# Editing a minibinder against a YopX domain protein

The surface this binder covers is made mostly of loops and strands, with one glutamate from a helix. It mixes hydrophobic side chains with charged groups and a glycine-rich loop. It belongs to a YopX protein domain-containing protein from Eubacteriales, and the sequence shown may be a single domain of that protein.

Target: MSREIKFRAWDKFRLKMYSVSSLVQDANLFSVGGVGPHIISKDGNLVLLSEIELMQYTGLKDKNGIEIYEGDIYKNCEGLIMTVIWKNNSSGFVFEYKFKRIYQGEIYIDTNYIRLGDTSSKRWGGEVIGNIYENPNLLKEEE

Starting binder: NDAKEKRKRESRKMIALLLKGLEQDIKAYEESPGGSEEYRKKLIMYIKLIIKVIIEHIEIANE

Computed backbone of the complex, before any changes:
Amino acid sequence: MSREIKFRAWDKFRLKMYSVSSLVQDANLFSVGGVGPHIISKDGNLVLLSEIELMQYTGLKDKNGIEIYEGDIYKNCEGLIMTVIWKNNSSGFVFEYKFKRIYQGEIYIDTNYIRLGDTSSKRWGGEVIGNIYENPNLLKEEE
Amino acid sequence: NDAKEKRKRESRKMIALLLKGLEQDIKAYEESPGGSEEYRKKLIMYIKLIIKVIIEHIEIANE
Repeated sequence: MSREIKFRAWDKFRLKMYSVSSLVQDANLFSVGGVGPHIISKDGNLVLLSEIELMQYTGLKDKNGIEIYEGDIYKNCEGLIMTVIWKNNSSGFVFEYKFKRIYQGEIYIDTNYIRLGDTSSKRWGGEVIGNIYENPNLLKEEE
Repeated sequence: NDAKEKRKRESRKMIALLLKGLEQDIKAYEESPGGSEEYRKKLIMYIKLIIKVIIEHIEIANE
């Protein structure tokens, strides 16, 4: 059984999220669309890869059945706010969050990573509450 | 503000890049009179889409 591979795209110029229908990374033999690498959205828009931030579907859904994408902001059952990223040294998608620690009177901002685990569980799972492009304010810490 | 003005400047740069892409697709269309109808129709579709994107960037640059 093949895993589902699909993307969404944030357009930095039009400030709009697209569902991706086609991804063209350039075929030297038949380069149609002389603008180079691009997507075609499900709505039929042509958008250059240089205009977007591309986000891959993780293959997992949250406890409410919402598909979890790279760049999503996720809230676990304990209220912890995390982002979904691809982590090269883990060869996969992880949750990332920042936390403060104090060492010898100094404040340090550290990063922790959690594998995606059982994201669909009503008891142990969490929910997508936004994404880093449409909802950046969900990540701001109050001082 | 600075972020809005940066976006406008980047849109003006995108217009130049898109015009080059449009020129290449028009040239490919002109150089393929014996090509498949499917290929030629796809080139026309791309030419139309590139023009639409150029217009959108002109609009952004003049917001």

The binder has 63 residues and two helices, and it begins without a reliable placement on the target. All structures and outcomes here are computed, not measured, so real binding may differ. Each variant is built from, and compared with, the best design so far.

## Q24L

What happens when Gln24, in the binder's first helix, becomes leucine?

Result: The variant is predicted to bind about as well as the start, which is retained. Neither can be placed reliably, so there are no contacts to interpret.

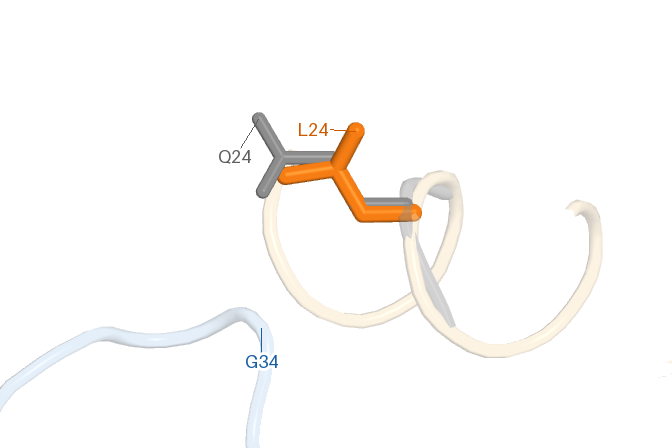
Q24L near target Gly34, with the old side chain in gray, the new one in orange and target residues in blue. Only one of the repeated predictions is pictured each time, with dashes for its possible hydrogen bonds; the discussion ignores those that don't recur across predictions.

## E10D+V53A

How does the binder fare with one side chain shortened in each helix?

Result: It is predicted to bind far better and becomes the best design so far. A definite placement appears, with binder Asp10 against target Phe13 and binder Ala53 grazing target Arg14 and Leu46. The smaller side chains may let the helices settle closer, but neither edit can be credited alone.

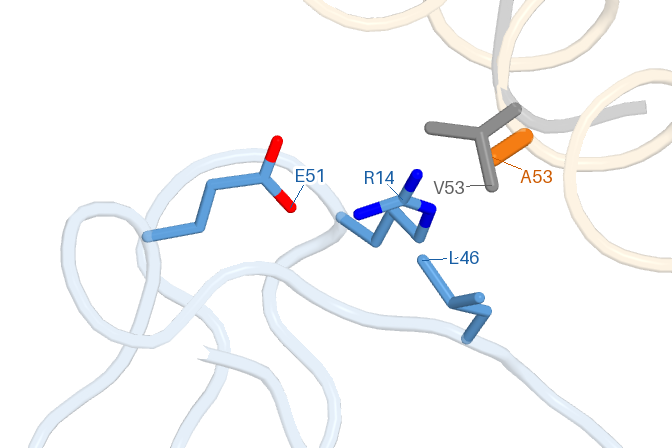
V53A with target Arg14, Leu46 and Glu51.

## R7I+L18T+L49P

What follows from isoleucine and threonine in the first helix and proline in the second?

Result: By the model, this variant is far less likely to bind, and it is dropped. Arg7 had touched target Phe13 and hydrogen-bonded to its backbone, while Leu18 and Leu49 met target Leu48 and Leu46, respectively. Now no placement is dependable. Proline disrupts helices, making it a plausible but unproven cause.

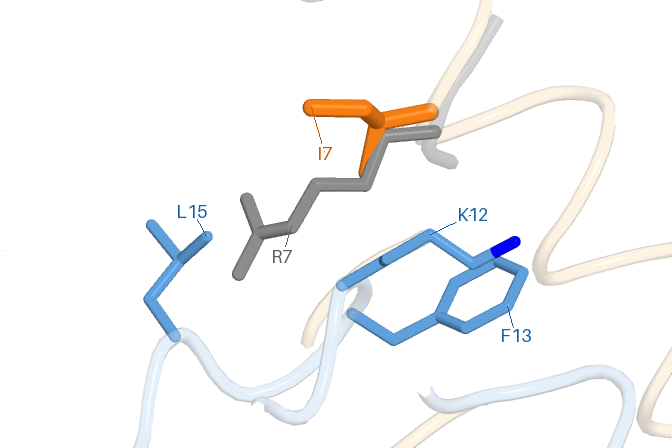
R7I with target Lys12, Phe13 and Leu15.

## I60T

Can threonine stand in for Ile60, near the end of the binder's second helix?

Result: The variant is predicted to bind far worse, so isoleucine stays. Ile60 lay against target Phe13 and Arg14, and this edit alone leaves the binder's position uncertain. Threonine is also branched, but smaller and more polar, which suggests that this spot needs hydrophobic bulk.

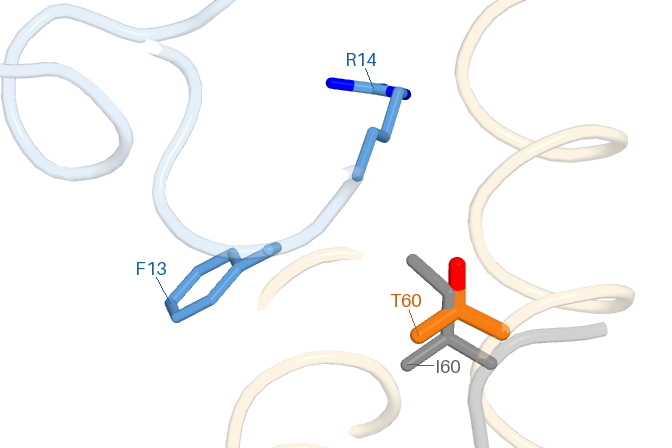
I60T with target Phe13 and Arg14.

## L17M+I50V+E56K

What do two hydrophobic swaps and a charge reversal do together?

Result: They are predicted to make binding worse and are discarded. Met17 only brushes target Leu48, where leucine sat firmly, while Val50 keeps the contact with target Val35. Lys56 still touches target Arg14 but replaces a salt bridge with a meeting of like charges. Binder Arg7 also loses its packing against target Phe13. Looser packing and repulsion could both contribute.

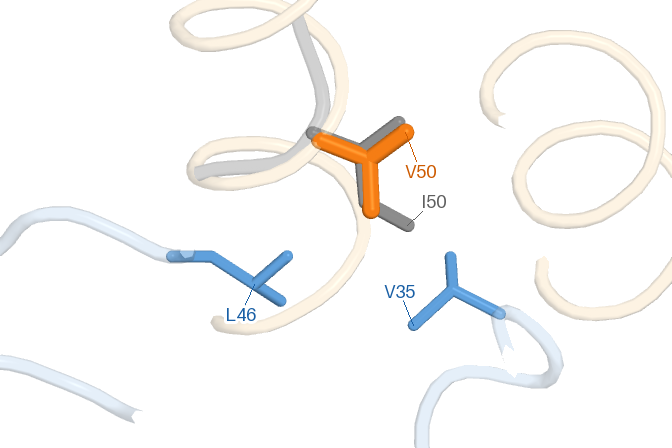
I50V with target Val35 and Leu46.

## L18P+Y46W+E56L

How do proline at 18, tryptophan at 46 and leucine at 56 affect the binder?

Result: The model makes binding far less likely, and the edits are rejected. With no reliable placement left, the old contacts are the only guide. Leu18 met target Leu48, and Glu56 paired with target Arg14. Binder Tyr46 nestled among target Val32, Gly33, His38, Ile40 and Leu46, hydrogen-bonding to His38. Proline may distort the first helix, and tryptophan may not fit the tyrosine's niche.

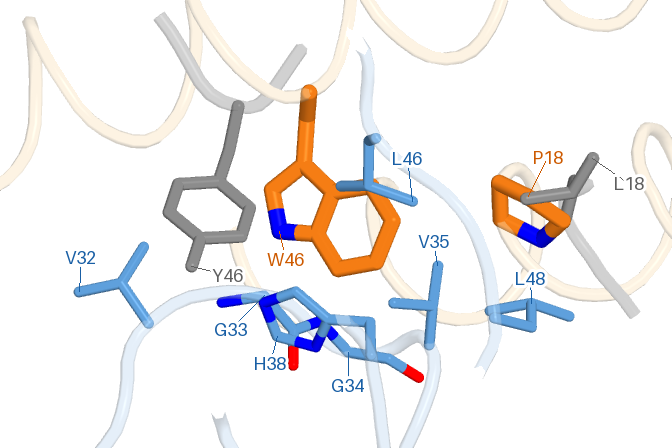
Y46W and L18P, with the variant laid onto the earlier design's pose, shown with target Val32 through Val35, His38, Leu46 and Leu48.

## L49F

What does an aromatic ring do at position 49 of the second helix?

Result: The variant is predicted to bind worse, and leucine is kept. Leu49 touched target Leu46, whereas phenylalanine also reaches target Ile40 and Gly44. The added contacts do not explain the decline, though the rigid ring may fit awkwardly.

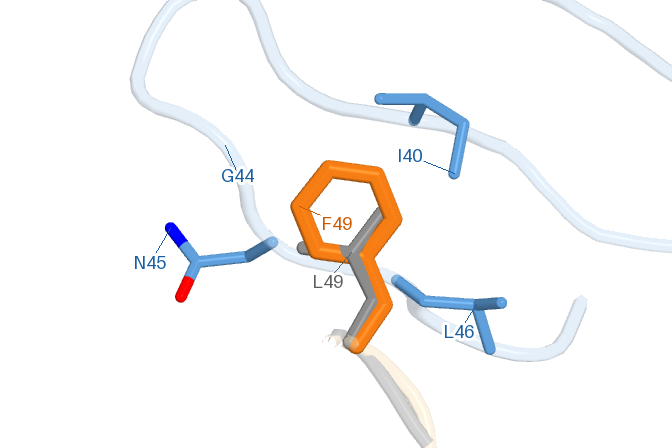
L49F with target Ile40, Gly44, Asn45 and Leu46.

## K52I

What if Lys52, in the binder's second helix, becomes isoleucine?

Result: Predicted binding is about the same, and the edit is not adopted. Lysine hydrogen-bonded to target Asn45 and the backbone of target Gly44, while isoleucine makes no lasting contact. Those bonds seem to add little, perhaps because water can satisfy the same groups.

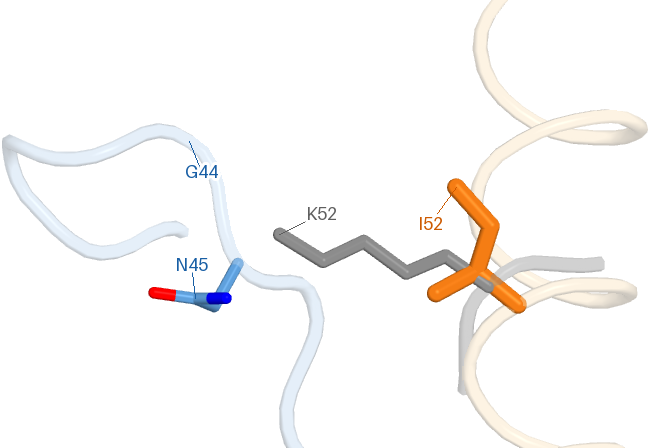
K52I with target Gly44 and Asn45.

## L43Y

How does tyrosine compare with Leu43 in the second helix?

Result: The variant is about as likely to bind, by the model, so Leu43 remains. Both side chains rest against target Val32. Binder Leu18 gains contact with target Val35, while binder Arg7, Gln24 and Asp25 lose packing against target Phe13, Gly34 and Gly33, respectively. The interface appears to accommodate the ring by adjusting elsewhere.

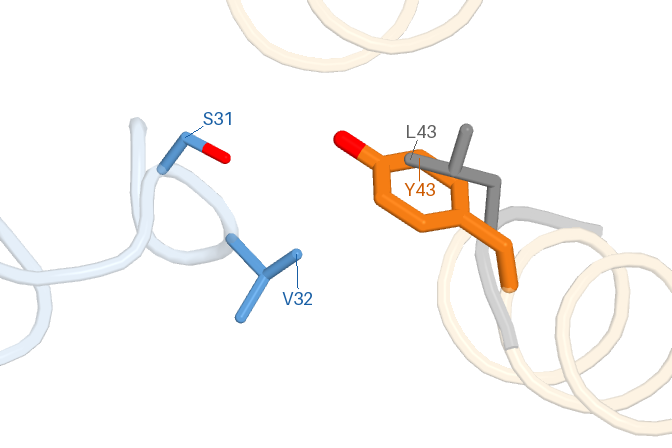
L43Y with target Ser31 and Val32.

## L18I

Does it matter whether the first helix carries leucine or isoleucine at 18?

Result: Predicted binding is essentially unchanged, and leucine stays. Firm contact with target Leu48 gives way to light touches on target Val35, Leu48 and Glu51. Binder Met14 now reaches target Leu48, which may compensate.

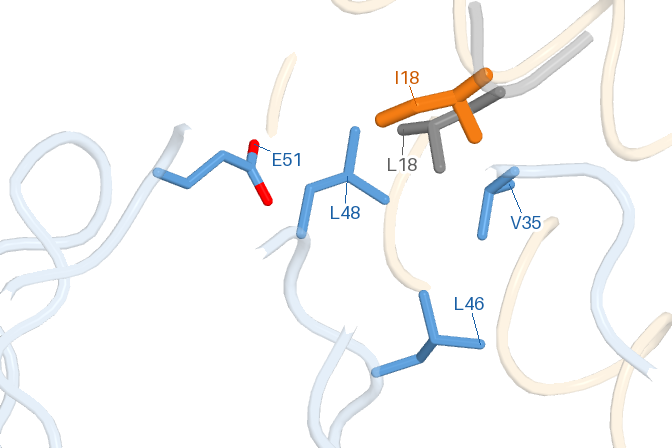
L18I with target Val35, Leu46, Leu48 and Glu51.

## Q24K+D25T+Y46D

What comes of placing lysine and threonine in the first helix and aspartate in the second?

Result: This combination is predicted to bind worse and is set aside. Lys24 meets target Gly34 as glutamine did. Thr25 only skims Gly34, losing aspartate's hydrogen bonds to the backbone of target Gly33 and Gly34. Asp46 holds none of tyrosine's contacts, and binder Lys42 leaves target Val32. The loosened grip on this loop is a likely explanation.

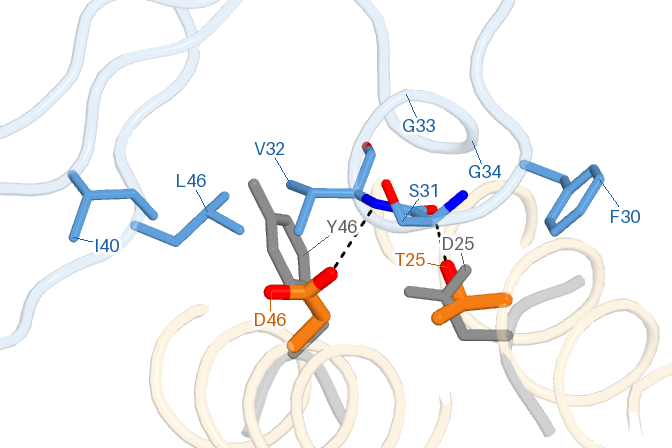
Y46D and D25T with target Phe30 through Gly34, Ile40 and Leu46.

## G21S+K52E

How does the binder respond to serine at 21 and glutamate at 52?

Result: It is less likely to bind, by the model, and neither edit is kept. The binder sits differently. Gly21 had lightly touched target Gly34 and Val35, but Ser21 hydrogen-bonds to the backbone of target Gly44. Position 52 moves the opposite way, from bonding with target Gly44 and Asn45 to brushing target Gly33, Gly34 and Val35. Crowding at 21 or the reversed charge could be responsible.

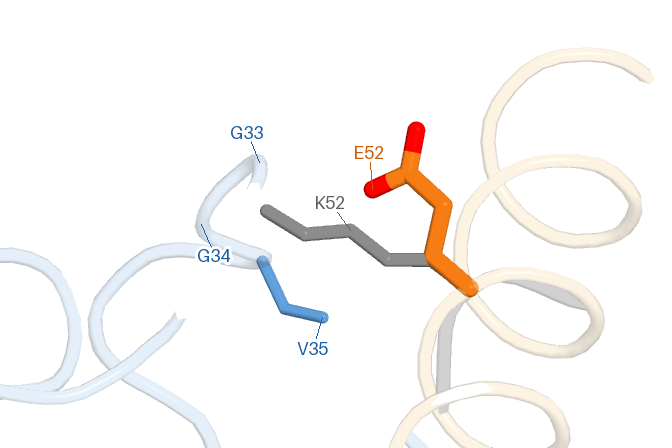
K52E with target Gly33, Gly34 and Val35, with the old binder laid onto the new pose.

## G21A+Q24M

What is the effect of alanine at 21 and methionine at 24, both in the first helix?

Result: The pair is predicted to bind far worse and is discarded. Ala21 presses on target Val35, which glycine only grazed. Met24 loses glutamine's contact with target Gly34, and binder Leu18 comes away from target Leu48. Even a methyl group at 21 may push the helix outward, although Q24M could also matter.

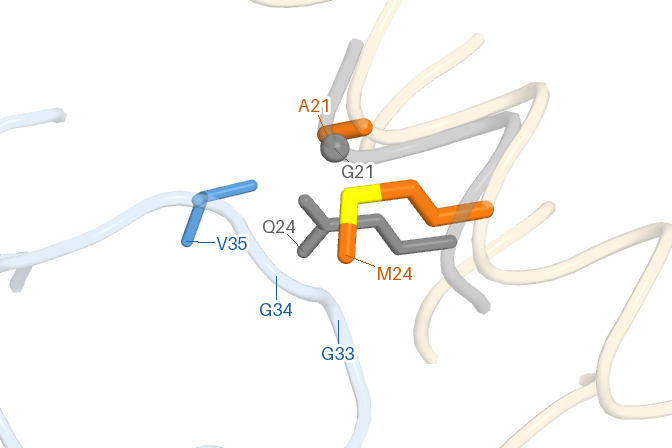
G21A and Q24M with target Gly33, Gly34 and Val35.

## M14I

What happens when the first helix's Met14 becomes isoleucine?

Result: The model makes binding more likely, giving a new best design so far. Isoleucine keeps methionine's contacts with target Phe13 and Glu51 and adds target Leu48. Its compact, branched side chain probably fills the space between these residues more snugly.

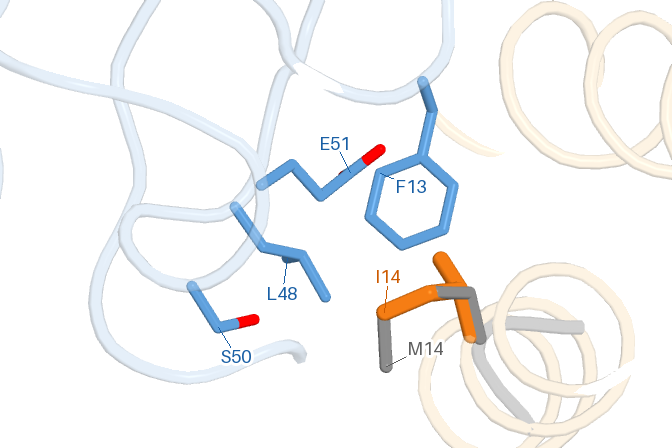
M14I with target Phe13, Leu48, Ser50 and Glu51.

## R7I+Q24K+E56S

How does the binder do with isoleucine at 7, lysine at 24 and serine at 56?

Result: It is predicted to bind better, and all three edits are carried forward. Ile7 gives up arginine's backbone hydrogen bond but stays against target Phe13, a natural partner for a hydrophobic side chain. Lys24 preserves the contact with target Gly34. Ser56 trades the salt bridge to target Arg14 for a hydrogen bond. The gain cannot be assigned to one edit, but the earlier setbacks involving R7I and Q24K may well have come from their companions.

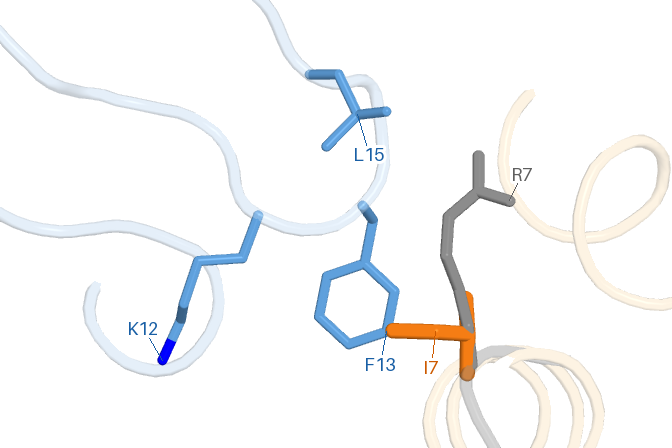
R7I with target Lys12, Phe13 and Leu15.

## D25V+K42Q+Y46S

What follows from valine in the first helix together with glutamine and serine in the second?

Result: By the model, binding becomes far less likely, and the variant is dropped. Val25 cannot make aspartate's hydrogen bonds and only brushes target Val32 and Gly34. Gln42 loses lysine's contact with target Val32, and Ser46 keeps just a light touch there in place of tyrosine's broad fit. Binder Leu17 also leaves target Leu48. This again points to the hold on the glycine-rich loop, without separating the edits.

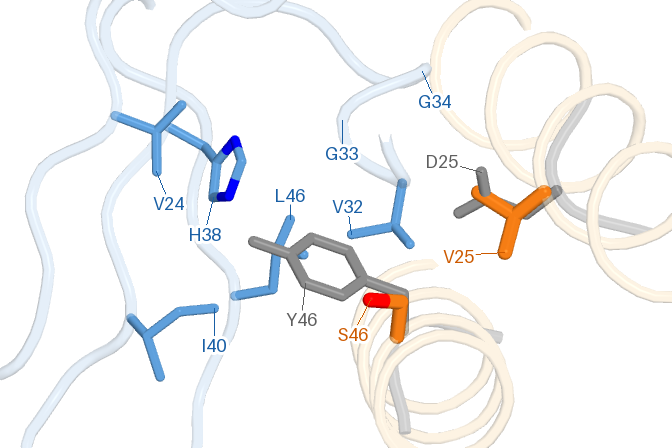
Y46S and D25V with target Val24, Val32 through Gly34, His38, Ile40 and Leu46.

## Y39I

Can isoleucine replace Tyr39 in the binder's second helix?

Result: The variant is predicted to bind about equally well, and Tyr39 is retained. Isoleucine loses the contact with target Val32, and binder Asp25 loses its hydrogen bond to the backbone of target Gly33. Neither interaction appears essential.

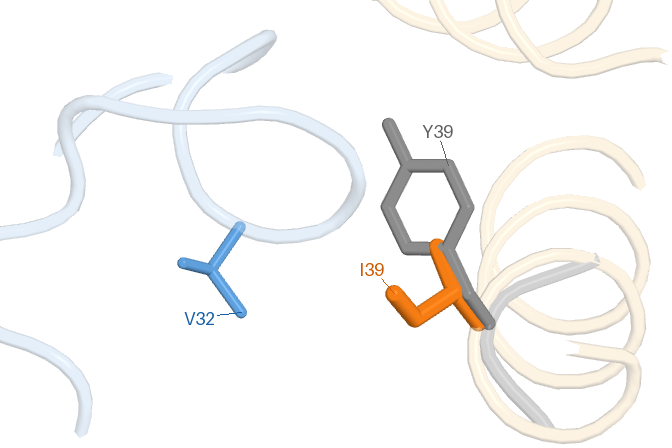
Y39I with target Val32.

## The design with R7I+E10D+M14I+Q24K+V53A+E56S

The overall best design is predicted to bind far better than the start, with a confidently modelled interface.

Final binder: NDAKEKIKRDSRKIIALLLKGLEKDIKAYEESPGGSEEYRKKLIMYIKLIIKAIISHIEIANE

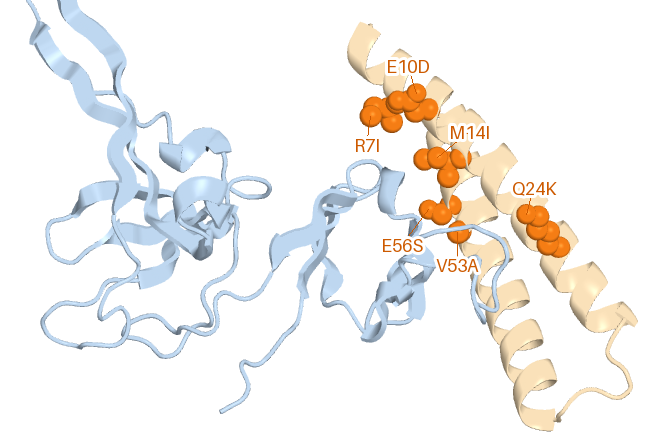
The whole final complex, with the target in pale blue, the binder in pale orange and side chains that differ from the start as orange spheres.

## What this target wants from a binder

The predictions favor hydrophobic cover for target Phe13 and Leu48. Binder Ile7, Ile14 and Ile60 meet Phe13, while Ile14, Leu17 and Leu18 meet Leu48. Single edits support isoleucine at 14 and 60 most clearly. Binder Asp10 and Ser11 also adjoin Phe13, and the shorter pair Asp10 and Ala53 is favored jointly.

Around the target's Val32–Val35 loop, the predictions favor binder Tyr46 for its broad packing and hydrogen bond to target His38, Asp25 for backbone hydrogen bonds, and Gly21 for close approach. These preferences all rest on combined edits. Nearby, binder Leu49 covers target Ile40 and Leu46, and Ile50 meets target Val35.

Target Arg14 takes hydrogen bonds from binder Ser56 and His57, so a salt bridge appears optional. His57 also bonds to target Glu51 but was never varied. Binder positions 39, 43 and 52 each tolerate the single replacement tried.

The predictions argue against threonine at binder position 60 and phenylalanine at 49. More tentatively, they disfavor proline within either helix, a side chain at 21, a positive charge at 56, and giving up Asp25 and Tyr46 together.